# Fitting a minibinder to the tail of an antitoxin domain

A phenylalanine ends the target's chain, the last residue of a short, greasy tail that lies beside a patch of helical surface and a loop bearing lysine and arginine. The target is an antitoxin Xre/MbcA/ParS toxin-binding domain-containing protein from the Pseudomonas syringae group, possibly just one domain of it, and the binder was a 94-residue minibinder. Every structure and outcome here came from a computed prediction, and nothing was measured at the bench.

Target sequence: MFTDARRENTYVAYKARLRTYLHIAPDASGQDIRKLIDSGFPVSTAKSFCDAVKLSPADRDQIIPVETLTAGLELGKPLTPHQSDRLYRFAHITAMAESIFGSDEKAMQWLSKPKKRFSGKSPLSMLTTTEGASQVEGMLIQLAEGFAF

Starting binder: PSELERQIAAVERQMEAVFDRYVAKWNKEFDELWDEVMRLRREAAAAGSGEAEREMERQIRQAIQRFARKMAPYIREYAALARRLEDLKRRLAA

In the starting model, the binder's first helix ran across the site, from the target's F2 and R6, past L143 and M139, to K116, R117 and the terminal F149. Its second helix touched both ends of the target chain. Each trial was made on the best design so far, called the working design, and compared with it.

## Trial 1: D31N, A79I and A82V

D31N removed a negative charge from a first-helix residue that lay against the target's K116. A79I and A82V put branched side chains on the second helix, where A79 grazed the target's T3 and A82 rested on it.

The variant came out far behind in the prediction. The model could not place it with confidence, so there were no new contacts to read. Lost attraction to K116 or crowding near T3 could have been responsible, but the substitutions were not separated.

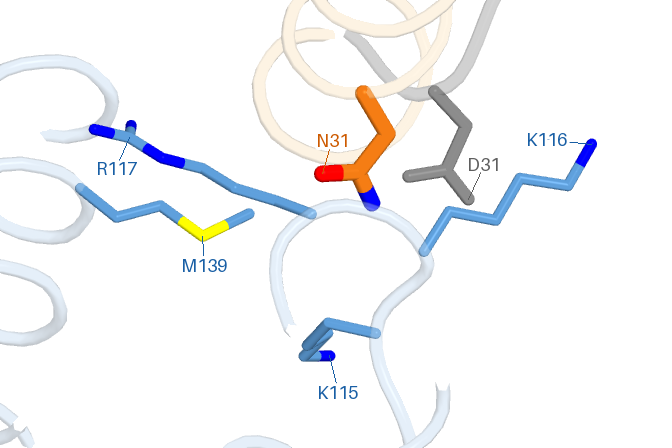
D31N, with the designs superimposed, near the target's K115, K116, R117 and M139; in the close-ups the old side chain is gray, the new one orange and target residues blue. Dashes in these pictures mark polar contacts in a single prediction; some don't hold up in repeat predictions, and the text doesn't count them.

## Trial 2: F19P, D20Q and N27I

All three substitutions fell on the first helix. F19 nestled among the target's F2, R6, I100 and F101, D20 formed a salt bridge with K106, and N27 hydrogen-bonded to W110.

The prediction put this design far behind, with no reliable binding arrangement. Proline interrupts a helix's backbone hydrogen bonds, glutamine cannot form a salt bridge, and isoleucine has no polar side-chain group, so any of the three could have contributed.

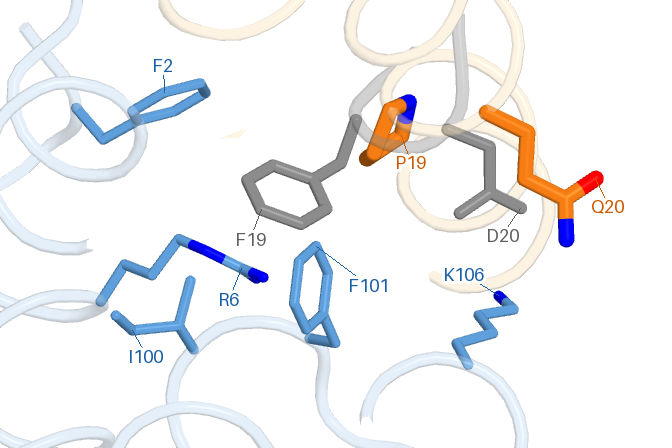
F19P and D20Q, with the designs superimposed, beside the target's F2, R6, I100, F101 and K106.

## Trial 3: Y22Q

The binder's Y22, on the first helix, lay against the target's F2, L143 and G146 and hydrogen-bonded to the backbone of the latter two.

Glutamine alone was enough to leave the design far behind in the prediction, and its position on the target became uncertain. The tyrosine probably did two jobs, covering nonpolar surface with its ring while holding a hydroxyl at the exposed backbone. Glutamine can hydrogen-bond, but it is shorter, more flexible and has no ring.

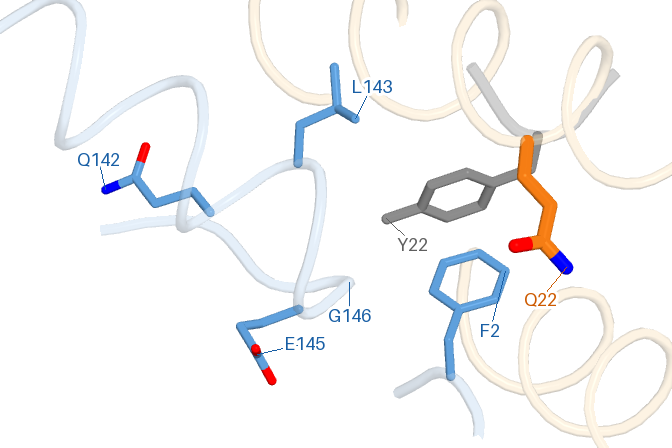
Y22Q, with the designs superimposed, among the target's F2, Q142, L143, E145 and G146.

## Trial 4: V23W

One residue along, the binder's V23 sat against the target's F101 and L143. Tryptophan kept the position hydrophobic while greatly enlarging it.

This variant finished far behind in the prediction and yielded no trustworthy complex. The likeliest explanation was size: an indole forced into a space suited to valine would hold the helix off the surface.

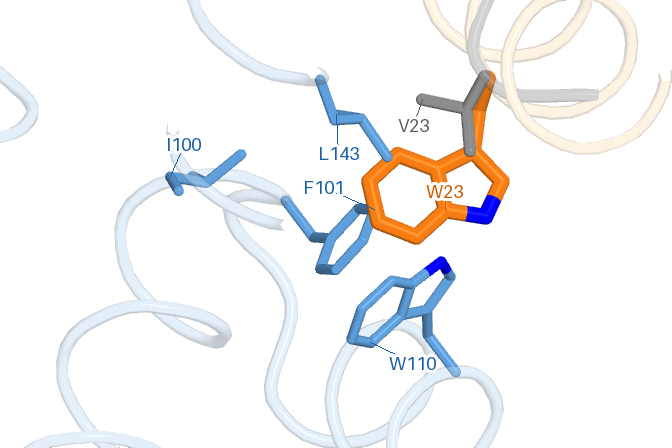
V23W, with the designs superimposed, next to the target's I100, F101, W110 and L143.

## Trial 5: E16W, Y22S and W34E

These substitutions spanned the first helix. E16 was paired with the target's R6 in a salt bridge, Y22 made its contacts with F2, L143 and G146, and W34 leaned on R117 and F149.

Together they came out far behind in the prediction, again without a dependable placement. After trial 3, losing the tyrosine seemed a sufficient explanation, though the effects at 16 and 34 could not be told apart from it.

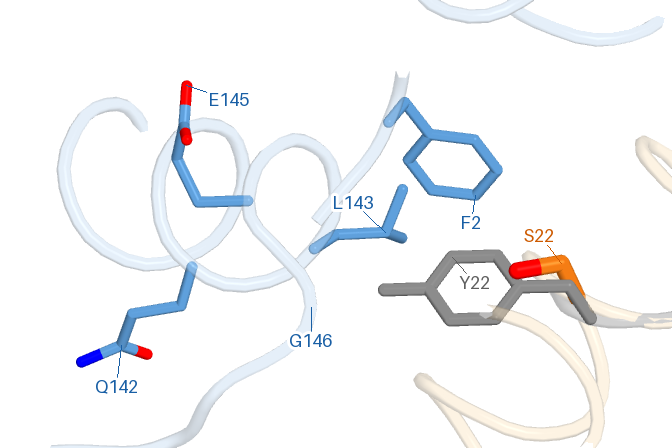
Y22S, with the designs superimposed, near the target's F2, Q142, L143, E145 and G146.

## Trial 6: W26N, N27A and W34Y

On the first helix, W26 covered the target's M139, Q142 and L143 and hydrogen-bonded to the backbone of F147. N27 was bonded to W110, and W34 lay on R117 and F149.

The design fell behind in the prediction, and the binder shifted on the target. N26 touched only L143, A27 made no lasting contact, and Y34 rested on K116 instead. The binder's Y22 also lost its hold on G146, which I75 now touched, and F30 left M139. Shrinking the central tryptophan plausibly unseated its neighbours, but the other two substitutions may have shared in that.

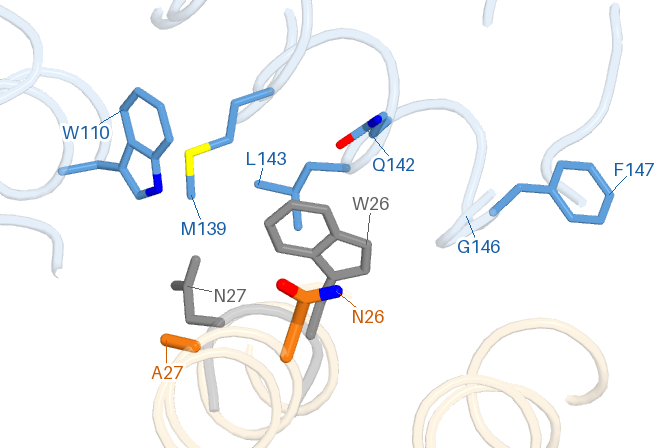
W26N and N27A with the target's W110, M139, Q142, L143, G146 and F147.

## Trial 7: D31R

This substitution reversed the charge of the binder's D31, the aspartate lying against the target's K116.

In the prediction it came out far behind. The binder adopted a different pose, with R31 against the target's Y11. Repulsion from K116 and R117 was a reasonable cause, and trial 1, which also removed this acid, was consistent with the loop preferring a negative partner.

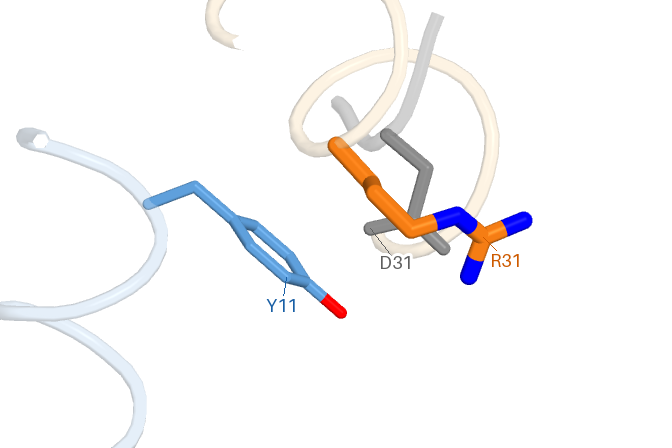
D31R, with the designs superimposed, beside the target's Y11.

## Trial 8: F19Y

F19Y added a hydroxyl to the first-helix ring that sat among the target's F2, R6, I100 and F101.

The tyrosine came out ahead in the prediction, and this became the working design. Y19 kept F2 and R6 but lost I100 and F101, while the binder's Y78 picked up T3. A more polar ring may have suited the neighbouring arginine, but no new hydrogen bond appeared, and the contacts did not really explain the gain.

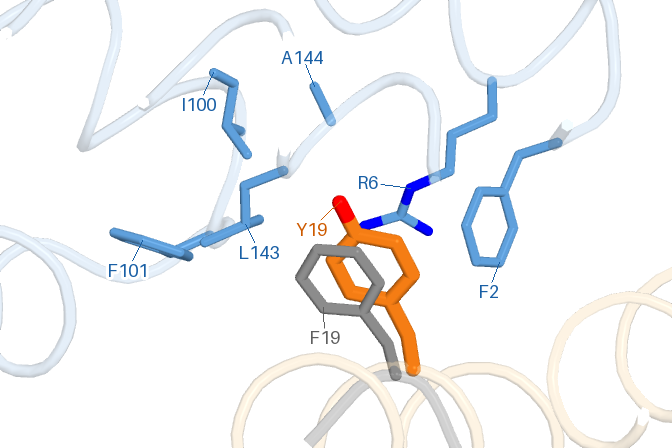
F19Y among the target's F2, R6, I100, F101, L143 and A144.

## Trial 9: A79N

In the working design, the binder's A79 on the second helix had no consistent contact with the target.

Asparagine moved the design ahead in the prediction and was carried forward alongside Y19. N79 hydrogen-bonded to the backbone of the target's M1 and T3 and lay against F2 and T3. Elsewhere the binder's E16 gained a salt bridge to K106, and Y19 bonded to R6 and regained I100, though Y78 lost T3. A chain end offers unpaired backbone groups, and the amide probably helped by reaching them where alanine could not.

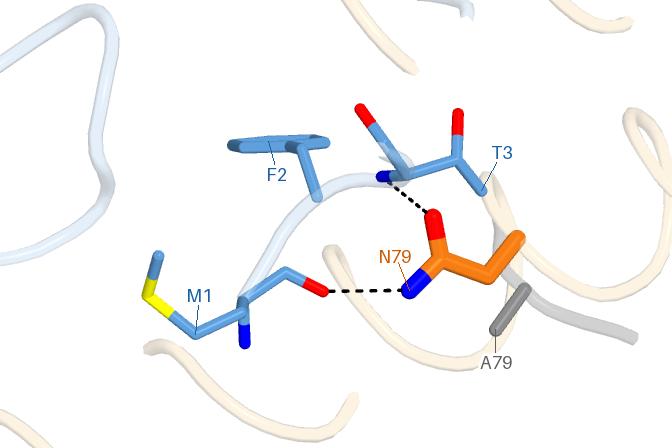
A79N beside the target's M1, F2 and T3.

## Trial 10: F30N

The binder's F30, on the first helix, touched the target's R117, M139 and A148. Asparagine replaced its ring with a small polar group.

The two designs came out about level in the prediction, so F30 stayed. N30 hydrogen-bonded to R117 and the backbone of A148, while the binder's Y22 stopped packing against G146. The new bonds may have roughly repaid the lost nonpolar contact.

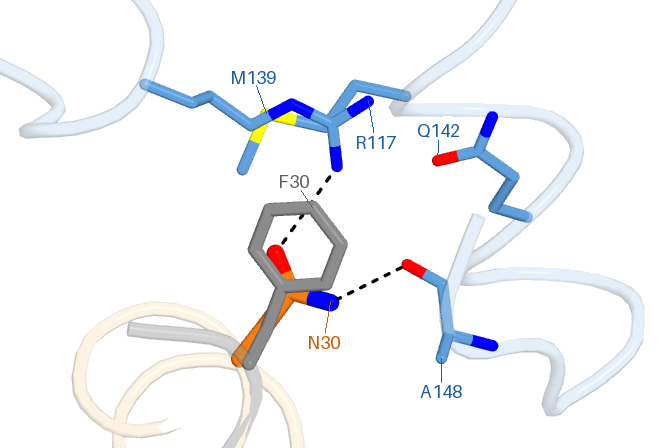
F30N with the target's R117, M139, Q142 and A148.

## Trial 11: D35P

D35, further along the first helix, lay against the target's K116 and formed a salt bridge with it.

Proline left the design far behind in the prediction. The binder sat in a different orientation, and P35 had no stable contact with the target. The substitution removed a charge pair and probably distorted the helix as well, and this trial could not say which mattered more.

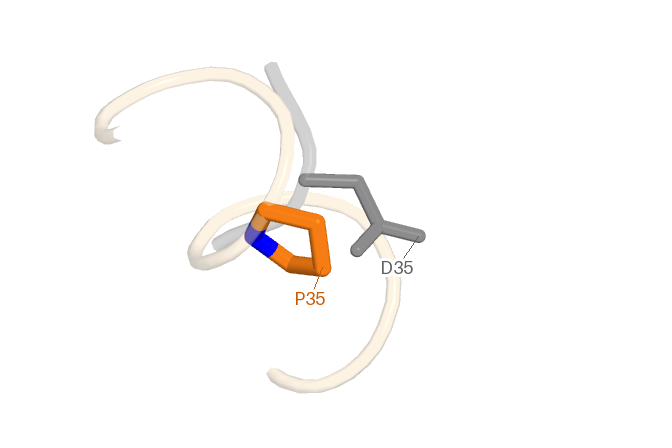
D35P, with the designs superimposed and no target residue close enough to be drawn.

## Trial 12: Y19G, Y22H and A82I

The binder's Y19 touched the target's F2, R6 and I100 and hydrogen-bonded to R6. Y22 still lay on F2, L143 and G146 with its backbone bonds, and A82, on the second helix, only brushed T3.

This combination ended far behind in the prediction, with no convincing pose. Glycine would strip away a ring and loosen the helix, and histidine lacks tyrosine's reach, so both were plausible causes. The part played by A82I remained unknown.

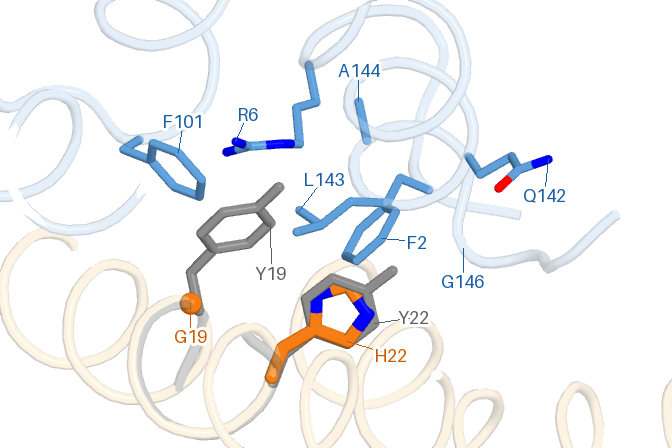
Y22H and Y19G, with the designs superimposed, near the target's F2, R6, F101, Q142, L143, A144 and G146.

## Trial 13: N79D

N79D kept the shape but changed the chemistry of the second-helix residue that bonded to the backbone of the target's M1 and T3 and touched F2 and T3.

The aspartate came out behind in the prediction. D79 retained its contact and bond with T3 but lost M1 and F2, while the binder's Y19 regained F101. An amide can both donate and accept hydrogen bonds, whereas a carboxylate only accepts, which suggested that a donor was useful here.

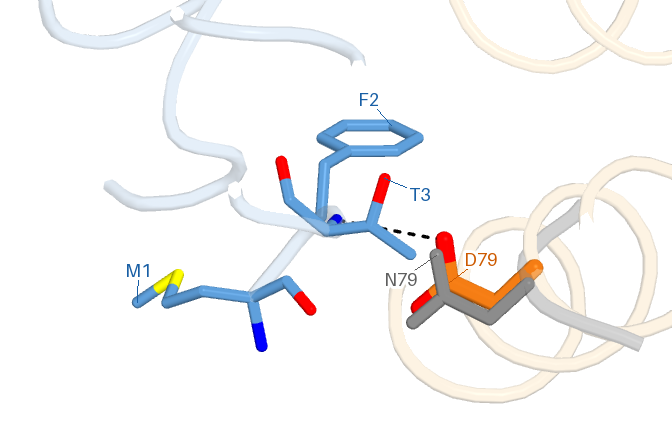
N79D beside the target's M1, F2 and T3.

## Trial 14: F30Y

This time the binder's F30 kept the ring that touched the target's R117, M139 and A148, and gained a hydroxyl.

The prediction placed the variant roughly level with the working design, which was retained. Y30 kept those contacts, added F149 and hydrogen-bonded to R117 and Q142, while the binder's Y19 lost I100. Extra contacts thus brought no clear benefit, perhaps because the new bonds merely replaced bonds to water. Together with trial 10, this marked position 30 as tolerant.

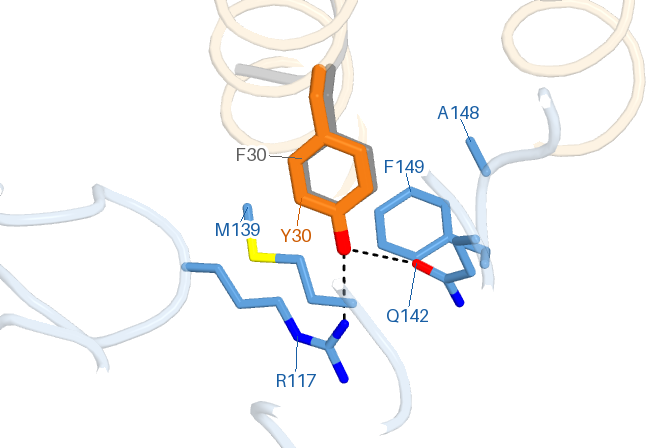
F30Y with the target's R117, M139, Q142, A148 and F149.

## Trial 15: Y19F, L33I and N79R

Y19F took the hydroxyl off the ring that touched the target's F2, R6 and I100 and bonded to R6. L33I reshaped a first-helix residue resting on F149, and N79R lengthened the side chain that engaged M1, F2 and T3.

The trio came out ahead in the prediction and became the working design. F19 gave up the bond to R6 but added F101, I33 reached A148 as well as F149, and R79 lay against F2 and hydrogen-bonded to its backbone. The binder's Y78 regained T3, and I75 lost M1. Arginine fitted the idea of a donor at 79, and isoleucine may have cradled the tail better, but no single substitution could be credited.

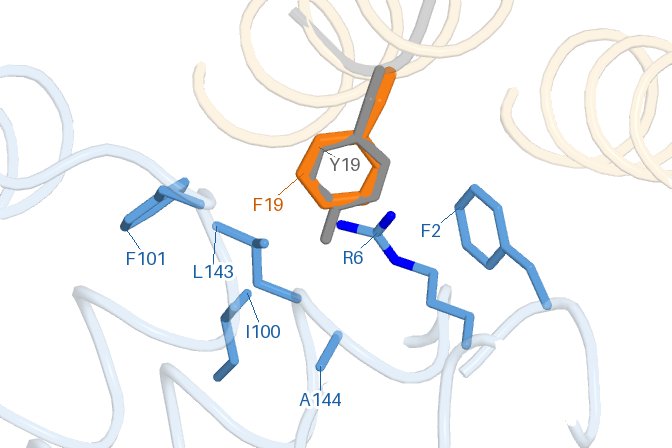
Y19F among the target's F2, R6, I100, F101, L143 and A144.

## What the target wants from a binder

The design from trial 15 was the best overall, far ahead of the start in the prediction and with a confidently modelled interface. With position 19 back to phenylalanine, it differed from the starting binder only by L33I and A79R.

Final binder: PSELERQIAAVERQMEAVFDRYVAKWNKEFDEIWDEVMRLRREAAAAGSGEAEREMERQIRQAIQRFARKMAPYIREYRALARRLEDLKRRLAA

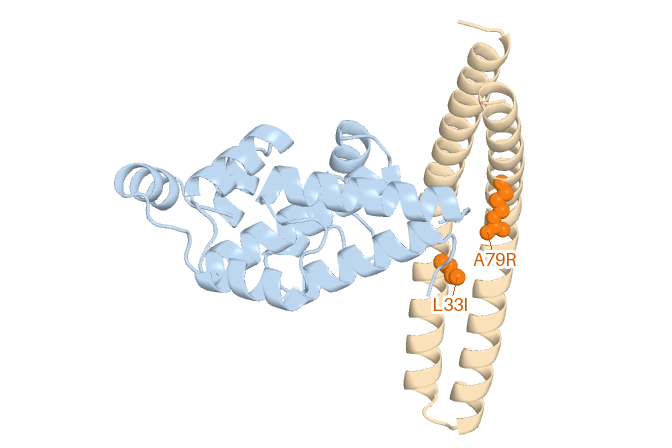
The whole final complex, with the target pale blue, the binder pale orange and the side chains that differ from the start as orange spheres.

The predictions favored an unbroken first helix with a closely fitted hydrophobic face. That meant phenylalanine or tyrosine at binder position 19 near the target's F2 and R6, tyrosine at 22 for the backbone of L143 and G146, and a compact residue like valine at 23. W26 and W34 also made broad contacts, though they were only changed in combination. The binder's I33, V37, I64 and F67 gave the target's tail a nonpolar bed, while position 30 accepted phenylalanine, tyrosine or asparagine about equally.

Around this core, the predictions favored keeping the acids at 31 and 35 near the target's K116, and a hydrogen-bond donor at 79, asparagine or arginine, for its N-terminal backbone. The binder's D20 and N27 kept their bonds to K106 and W110 but were never tested alone. The changes to avoid, by the same predictions, were proline in the first helix, loss of the tyrosine at 22, a bulky ring at 23, a positive charge at 31 and aspartate at 79.